# Changing a minibinder against pyridoxine 5'-phosphate synthase

The target was pyridoxine 5'-phosphate synthase from Enterobacteriaceae.

Target sequence: MRILRQTLHTRMNLEMAVTEEMLAIAVETRPHFCCLVPEKRQEVTTEGGLDVAGQRDKMRDACSRLAAAGIQVSLFIDADEAQINAAAEVGAPFIEIHTGCYANAKTDAEQSKELARIASAATLAVRLGLKVNAGHGSDLP

Starting binder: GSPFRLTYFSEDRRIVLSREGDTRYLLELYRDGDDDEPAYVRRLDMENPEDRRVVKAFRSLSRRLHGEFRKLPDSELVEYAERLFRELEEAD

Predicted complex (target, then binder):
Amino acid sequence: MRILRQTLHTRMNLEMAVTEEMLAIAVETRPHFCCLVPEKRQEVTTEGGLDVAGQRDKMRDACSRLAAAGIQVSLFIDADEAQINAAAEVGAPFIEIHTGCYANAKTDAEQSKELARIASAATLAVRLGLKVNAGHGSDLP
Amino acid sequence: GSPFRLTYFSEDRRIVLSREGDTRYLLELYRDGDDDEPAYVRRLDMENPEDRRVVKAFRSLSRRLHGEFRKLPDSELVEYAERLFRELEEAD
Repeated sequence: MRILRQTLHTRMNLEMAVTEEMLAIAVETRPHFCCLVPEKRQEVTTEGGLDVAGQRDKMRDACSRLAAAGIQVSLFIDADEAQINAAAEVGAPFIEIHTGCYANAKTDAEQSKELARIASAATLAVRLGLKVNAGHGSDLP
Repeated sequence: GSPFRLTYFSEDRRIVLSREGDTRYLLELYRDGDDDEPAYVRRLDMENPEDRRVVKAFRSLSRRLHGEFRKLPDSELVEYAERLFRELEEAD
């Protein structure tokens, strides 16, 4: 699911790594919406989402700085309870649920399991007060 | 380089600035229905002053959308973005 399709009124969207350089650029650029994505193996889960649970202080700082600049922030994370709980804890207003496992499923059984995981993750996110940006199954870069 | 992808989104087109390396960027224009292939591609390098100006111009559009242009109809914002894009092409 491309981030652009998740908010119809958004005119400028930035997808970025969570680094000091990129945060400085984002604050200067002031897009309407910003999606934080992993850059390297240490920042990514085995499924391909951003590892928020392993980097809470860093993500909290990033979310706070971007919000202060008037930017709406989304975290690109797995359909995983630990990551969703961490997303809420760090103060992100939005998440985008990584659908790679669903998209890559090779059997109907695998696909059904991954769809159930995504649905369960979305339900948890809503209960925690997060807004969920649904994907269209398209690959992100 | 670190992931960076800035997209200006309209009804019938997207303008995408993405990072390919430490100083290198890719500027693309996609038309609606042609999501697989851009209508225009330009590689930019921040070490080149003209390319740096293009990157900064596109970032400036983002700041304007937050401020001065937030009340404009979508059609005027799209026209503005497309005019800016043409001006960048002609600055060569």

Nothing was measured in the lab: all structures and outcomes here were computed predictions.

## F9Y, D35S and H66N

Together, F9Y, D35S and H66N were expected to make little difference, so the starting design stayed. Binder position 9, in the first strand, kept its backbone hydrogen bond to target R11, and the tyrosine added contact with target N13. In the first helix, N66 preserved the histidine's hydrogen bonds to the backbone of target R30 and P31. Loop position 35 made no steady contact either way.

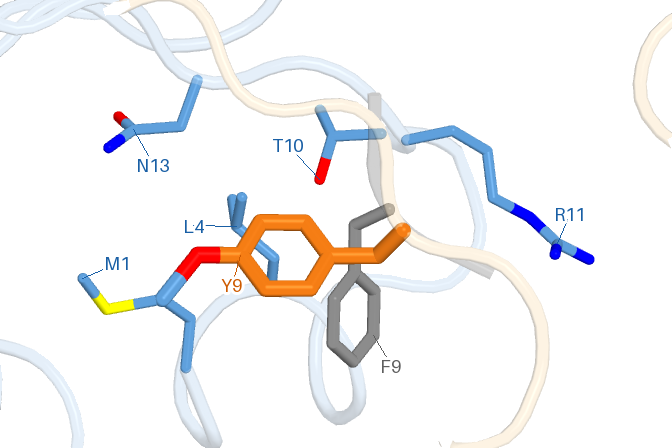
F9Y near target T10, R11 and N13, with the old side chain gray, the new one orange and target residues blue. The close-ups each come from a single predicted structure, whose polar contacts are dashed; a bond that most other predictions lack is treated as absent in the text.

## L6E and D74E

The pair L6E and D74E was expected to hurt badly, and the binder could no longer be placed reliably. Its strand residue L6 had rested against target M12, L14 and T29, whereas D74, in the second helix, lay off the interface. Burying a charge in that largely nonpolar patch was the likelier cause.

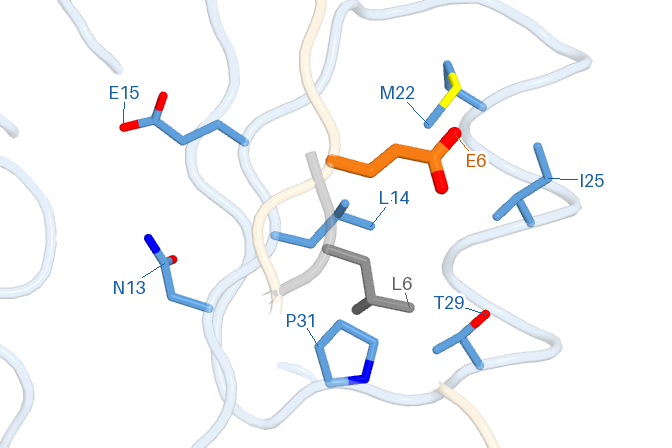
L6E beside target L14, I25 and T29.

## S2L, R59K and L65M

No appreciable effect was expected from S2L, R59K and L65M, and none was kept. In the binder's opening loop, leucine gave up serine's contact with target M22 and its hydrogen bonds to target E39. On the first helix, K59 retained target T29 but lost I25, while M65 reached beyond target M12 to T10, R11 and H32. Gains and losses may have cancelled.

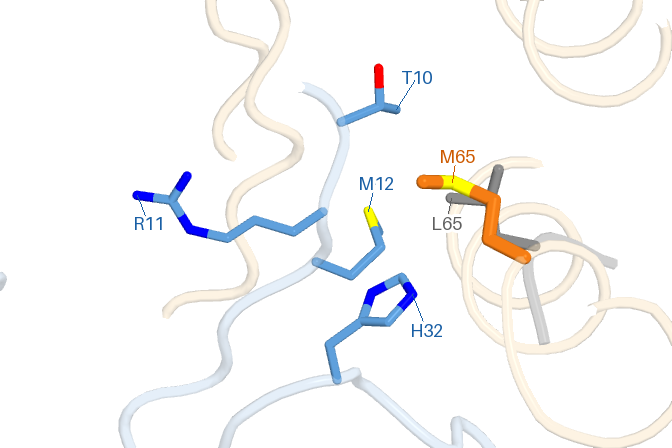
L65M with target T10, R11, M12 and H32.

## S2A, F9E and D35T

S2A, F9E and D35T were expected to help, and this variant became the best design so far. Binder A2 still touched target M22, though the hydrogen bonds to target E39 were gone. E9 kept the backbone bond to target R11, and T35 stayed off the interface. Glutamate might suit the nearby positive arginine, but no salt bridge appeared, and the contacts did not explain the gain.

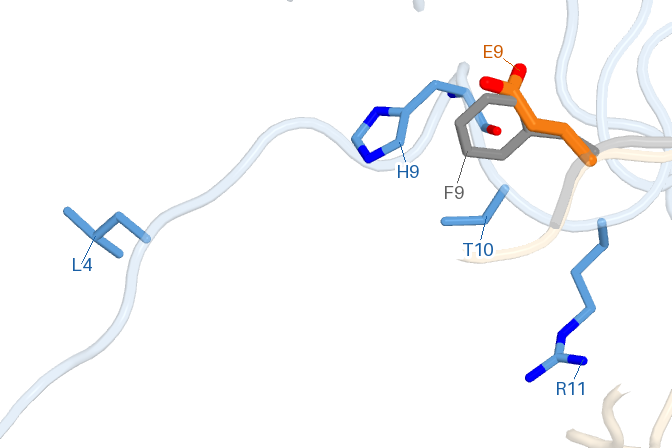
F9E near target H9, T10 and R11.

## P3I and L6Y

Combining P3I with L6Y was expected to hurt and left the binding mode uncertain. The binder's loop residue P3 had formed a backbone hydrogen bond with target A17 and touched target E39. Isoleucine may have altered that loop, or tyrosine may have been too bulky for leucine's place against target M12 and L14.

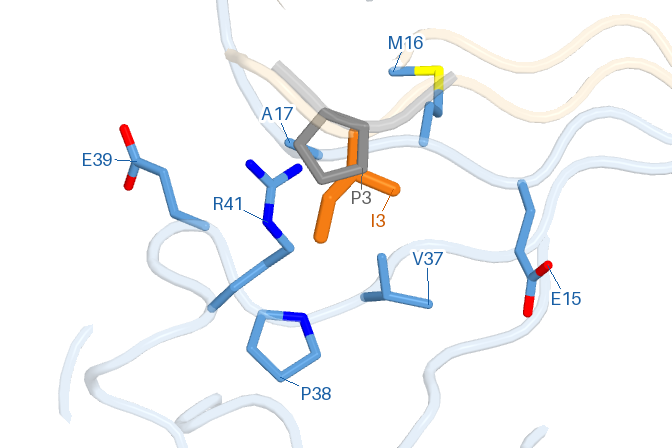
P3I near target A17, V37 and E39.

## R59A and H66I

R59A with H66I was expected to hurt severely, and no dependable complex emerged. Binder R59 had lain across target I25 and T29, and H66 had hydrogen-bonded to the backbone of target R30. Alanine lacks the reach and isoleucine the polar side chain, so either could have loosened the helix from the target.

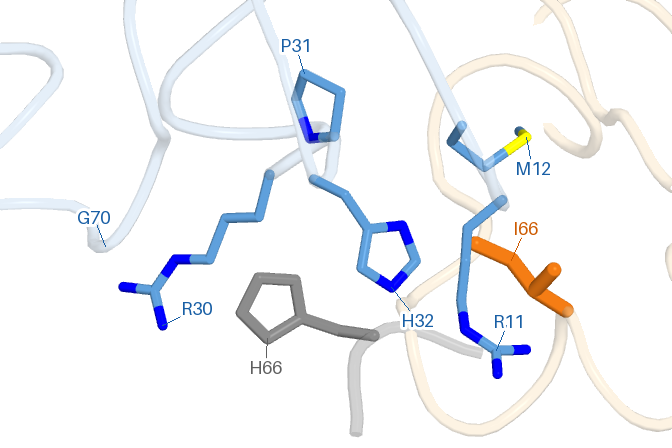
H66I near target R30, P31 and H32, with the variant laid onto the earlier design's pose.

## R19M and F58M

The two methionines, R19M and F58M, were expected to hurt. In the binder's second strand, position 19 traded a salt bridge with target E21 for contact with target M22. On the helix, M58 still met target M12. Binder P3 and Y8 gained contacts with target V37 and T10, respectively, but these apparently did not make up for losing the charge pair or the aromatic ring.

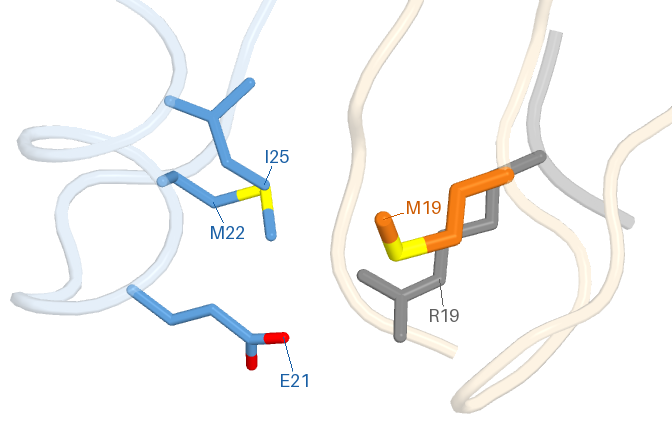
R19M beside target E21, M22 and I25.

## L6V, E9D and S62T

L6V, E9D and S62T were expected to hurt a great deal, leaving no trustworthy placement. Valine shortened the binder's reach toward target M12 and L14, and aspartate, a poor strand former, replaced the residue paired with target R11. Threonine added a branch where helix residue S62 had fitted against target M12 and hydrogen-bonded to the backbone of target T29. Any of these conservative changes could have mattered.

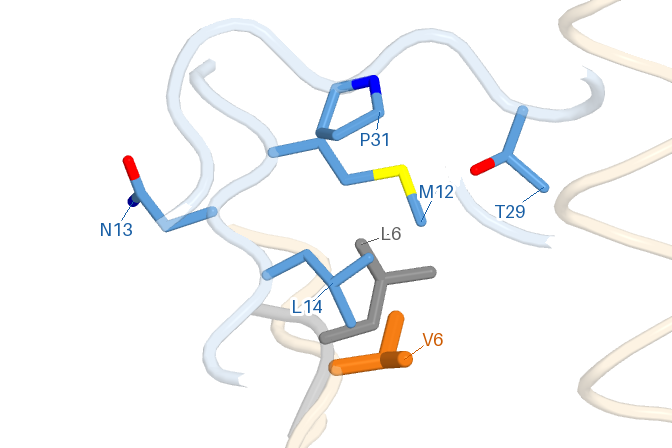
L6V with target M12, L14 and T29.

## A2H, R5L and R19Q

A2H, R5L and R19Q were also expected to hurt heavily, and the modelled complex became unreliable. Binder A2 had touched target M22, R5 had paired through its backbone with target E15, and R19 had formed the salt bridge to target E21. Removing both arginines plausibly made the binder a poorer match for this acidic surface.

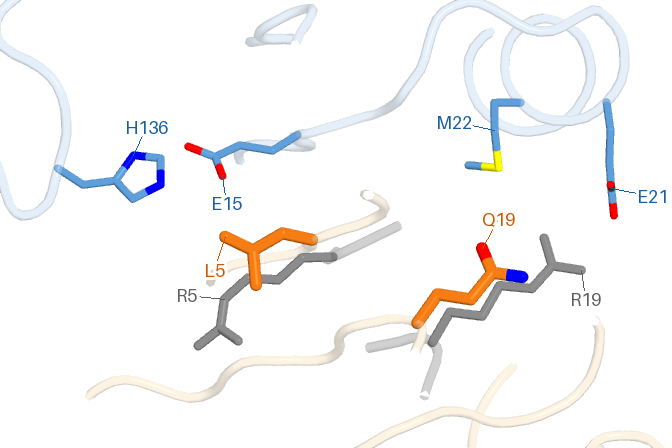
R5L and R19Q near target E15, E21 and M22.

## P3G, R59M and H66I

The variant carrying P3G, R59M and H66I was expected to hurt, with the binder's position left in doubt. Glycine removed the ring that had touched target A17 and E39. Both helix changes replaced polar side chains with nonpolar ones, near target T29 and R30. Losing the histidine's hydrogen bond may have contributed, but no change was isolated.

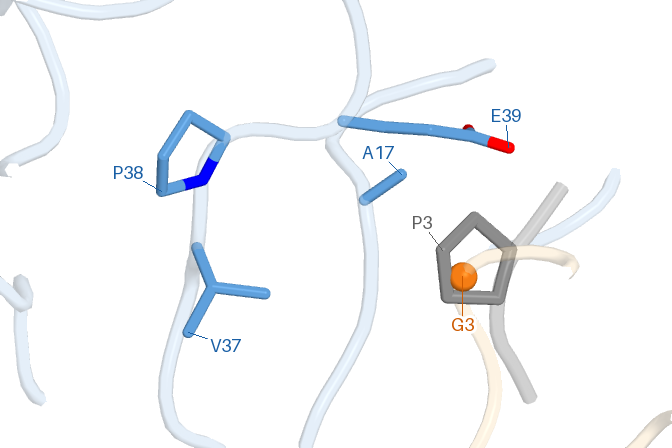
P3G near target A17, P38 and E39.

## L6A, S62W and H66N

Taken together, L6A, S62W and H66N were expected to hurt greatly, and no convincing arrangement was found. Alanine removed most of the binder side chain covering target M12 and L14, while tryptophan probably crowded serine's spot beside target M12 and T29. H66N had appeared earlier without evident harm, making the other two more suspect.

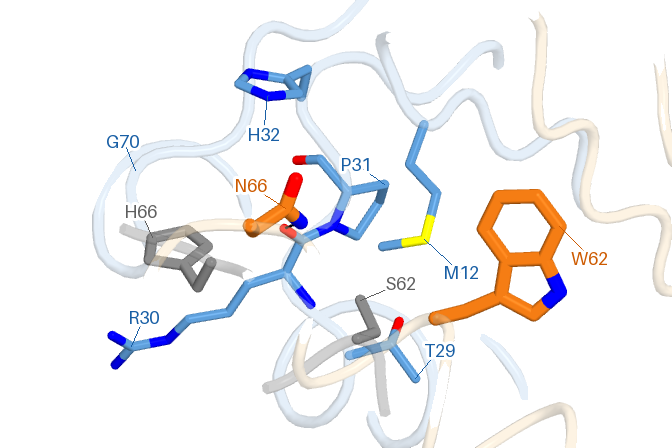
H66N and S62W with target M12, T29, R30 and P31.

## Y8H, R19D and R59L

Y8H, R19D and R59L were expected to hurt sharply, again without a reliable complex. Binder strand residue Y8 had lain against target R11 and M12, and histidine offered a smaller, more polar ring. Aspartate at binder position 19 could have repelled target E21, and leucine shortened the reach toward target I25 and T29.

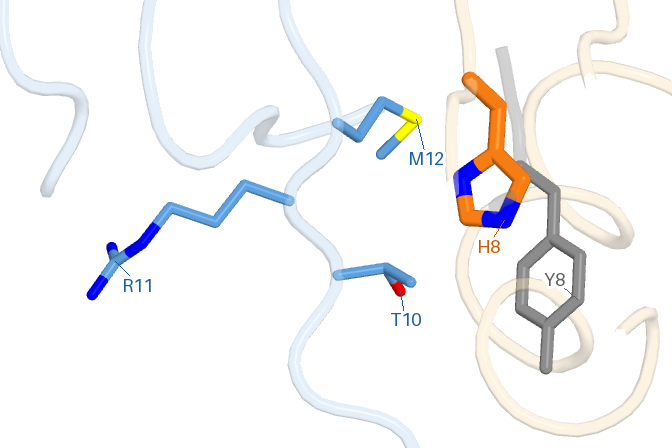
Y8H beside target T10, R11 and M12.

## R5G, R59Q and H66K

The combination of R5G, R59Q and H66K was expected to hurt considerably, and its placement was unresolved. Glycine could still hydrogen-bond to target E15, but its flexibility may have destabilized the binder strand. The helix also lost the arginine against target I25 and T29 and the histidine bonded to target R30.

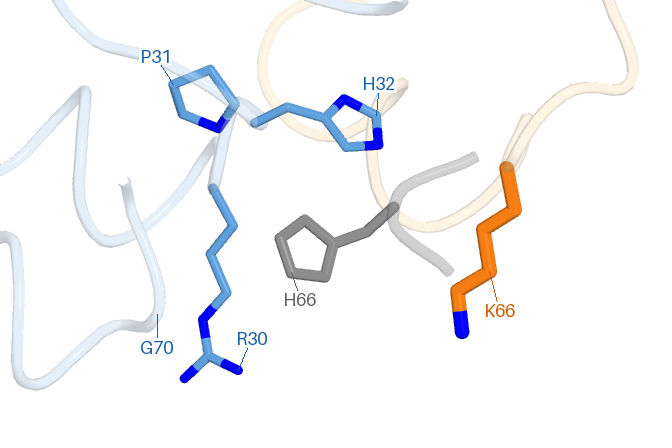
H66K near target R30, P31 and H32, with the variant laid onto the earlier design's pose.

## P3G, G21P and R83T

P3G, G21P and R83T were expected to help, and all three were carried forward. Binder G3 exchanged proline's contacts for a backbone hydrogen bond to target E39, which the new loop residue P21 also touched. T83, in the second helix, stayed off the interface.

Elsewhere, binder A2 gained a backbone hydrogen bond to target E21, and R59 gained a salt bridge to target E28 and a hydrogen bond to T29, although binder F4 lost target I25. Since P3G had also appeared in a poorer variant, its effect probably depended on the accompanying changes.

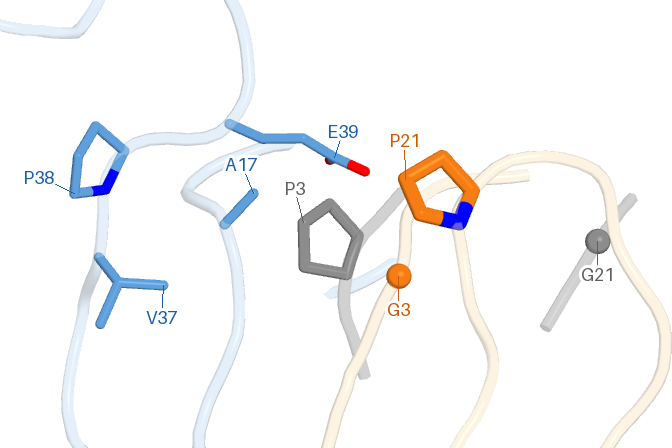
P3G and G21P near target A17, V37 and E39.

## R5E, E9P and S10V

R5E, E9P and S10V were expected to hurt drastically, and the binder had no credible placement. Glutamate at position 5 put a like charge beside target E15. Proline, lacking an amide hydrogen, may have disrupted pairing with target R11. Binder S10, in the same strand, had only grazed target H9 and T10.

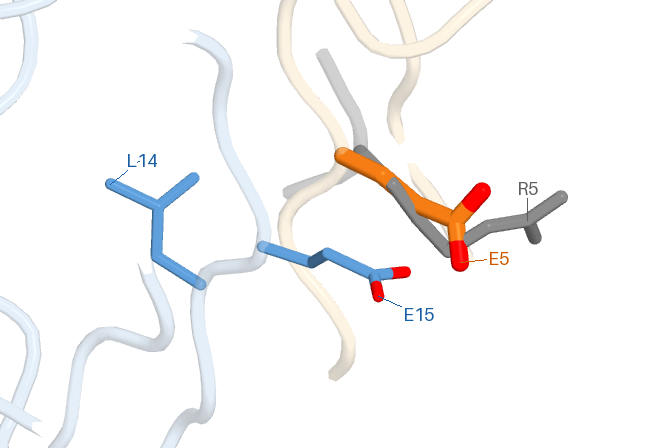
R5E with target L14 and E15.

## Y8I, P49L and Y80K

For Y8I, P49L and Y80K, the changes were expected to hurt substantially. Binder I8 kept target M12 but lost T10, while loop position 49 and helix position 80 stayed off the interface. Binder F58 lost target M12, and R59 and S62 lost their hydrogen bonds to target T29. The tyrosine ring may have helped seat the helix, though effects of the other changes on the fold were also possible.

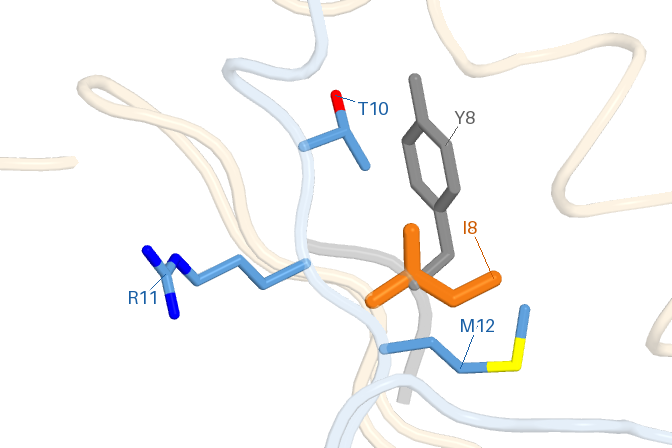
Y8I beside target T10, R11 and M12.

## S10A and D51V

S10A and D51V were expected to help greatly, and both were kept. Binder A10, like the serine, only brushed target H9 and T10. In the first helix, D51 had made no steady contact, but V51 met target I25, a natural nonpolar partner.

The binder shifted: V55 reached target I25, R52 formed a salt bridge with target E28, and R59 met target M12. Binder A2 and R19 lost their bonds to target E21, and L6 left target T29. Valine looked the likelier driver, although it was never tried alone.

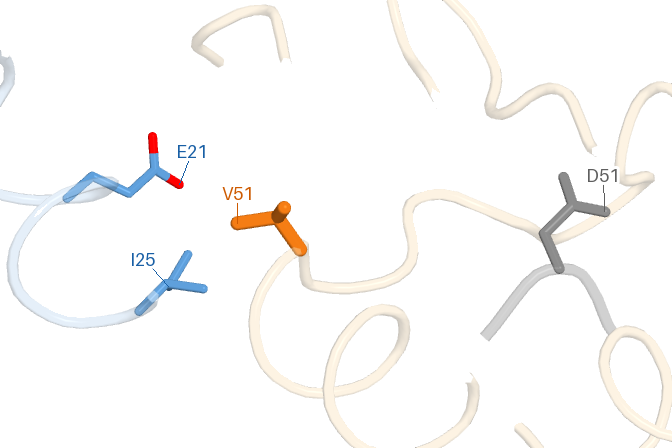
D51V near target E21 and I25, with the old binder laid onto the new pose.

## The resulting design

The best design overall carried S2A, P3G, F9E, S10A, G21P, D35T, D51V and R83T. It had a confidently modelled interface and was predicted to be far better than the start.

Final binder: GAGFRLTYEAEDRRIVLSREPDTRYLLELYRDGDTDEPAYVRRLDMENPEVRRVVKAFRSLSRRLHGEFRKLPDSELVEYAETLFRELEEAD

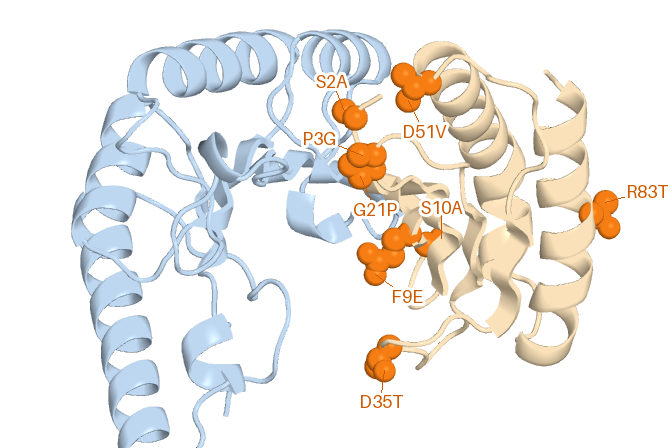
The whole final complex, with the target pale blue, the binder pale orange and side chains that differ from the start as orange spheres.

## What this target wants

The predictions favored a binder strand pairing through the backbones of positions 5, 7 and 9 with target E15, N13 and R11. Around it, they favored nonpolar or aromatic side chains: binder L6, Y8 and F58 around target M12, F4 against target L14 and M22, a small A2 by target M22, and P21 by target E39.

On the binder helix, the favored arrangement put V51 and V55 against target I25, R52 opposite target E28, and a long, basic side chain at 59, where arginine met target M12 and T29 and lysine had seemed tolerable. The salt bridge to target E21 was dispensable after the shift.

The predictions argued against replacing binder L6 or Y8, putting glycine or proline in the pairing strand, enlarging S62, making position 66 nonpolar, or setting acidic side chains opposite target E15 and E21. Each of these warnings remained an inference from changes made in combination.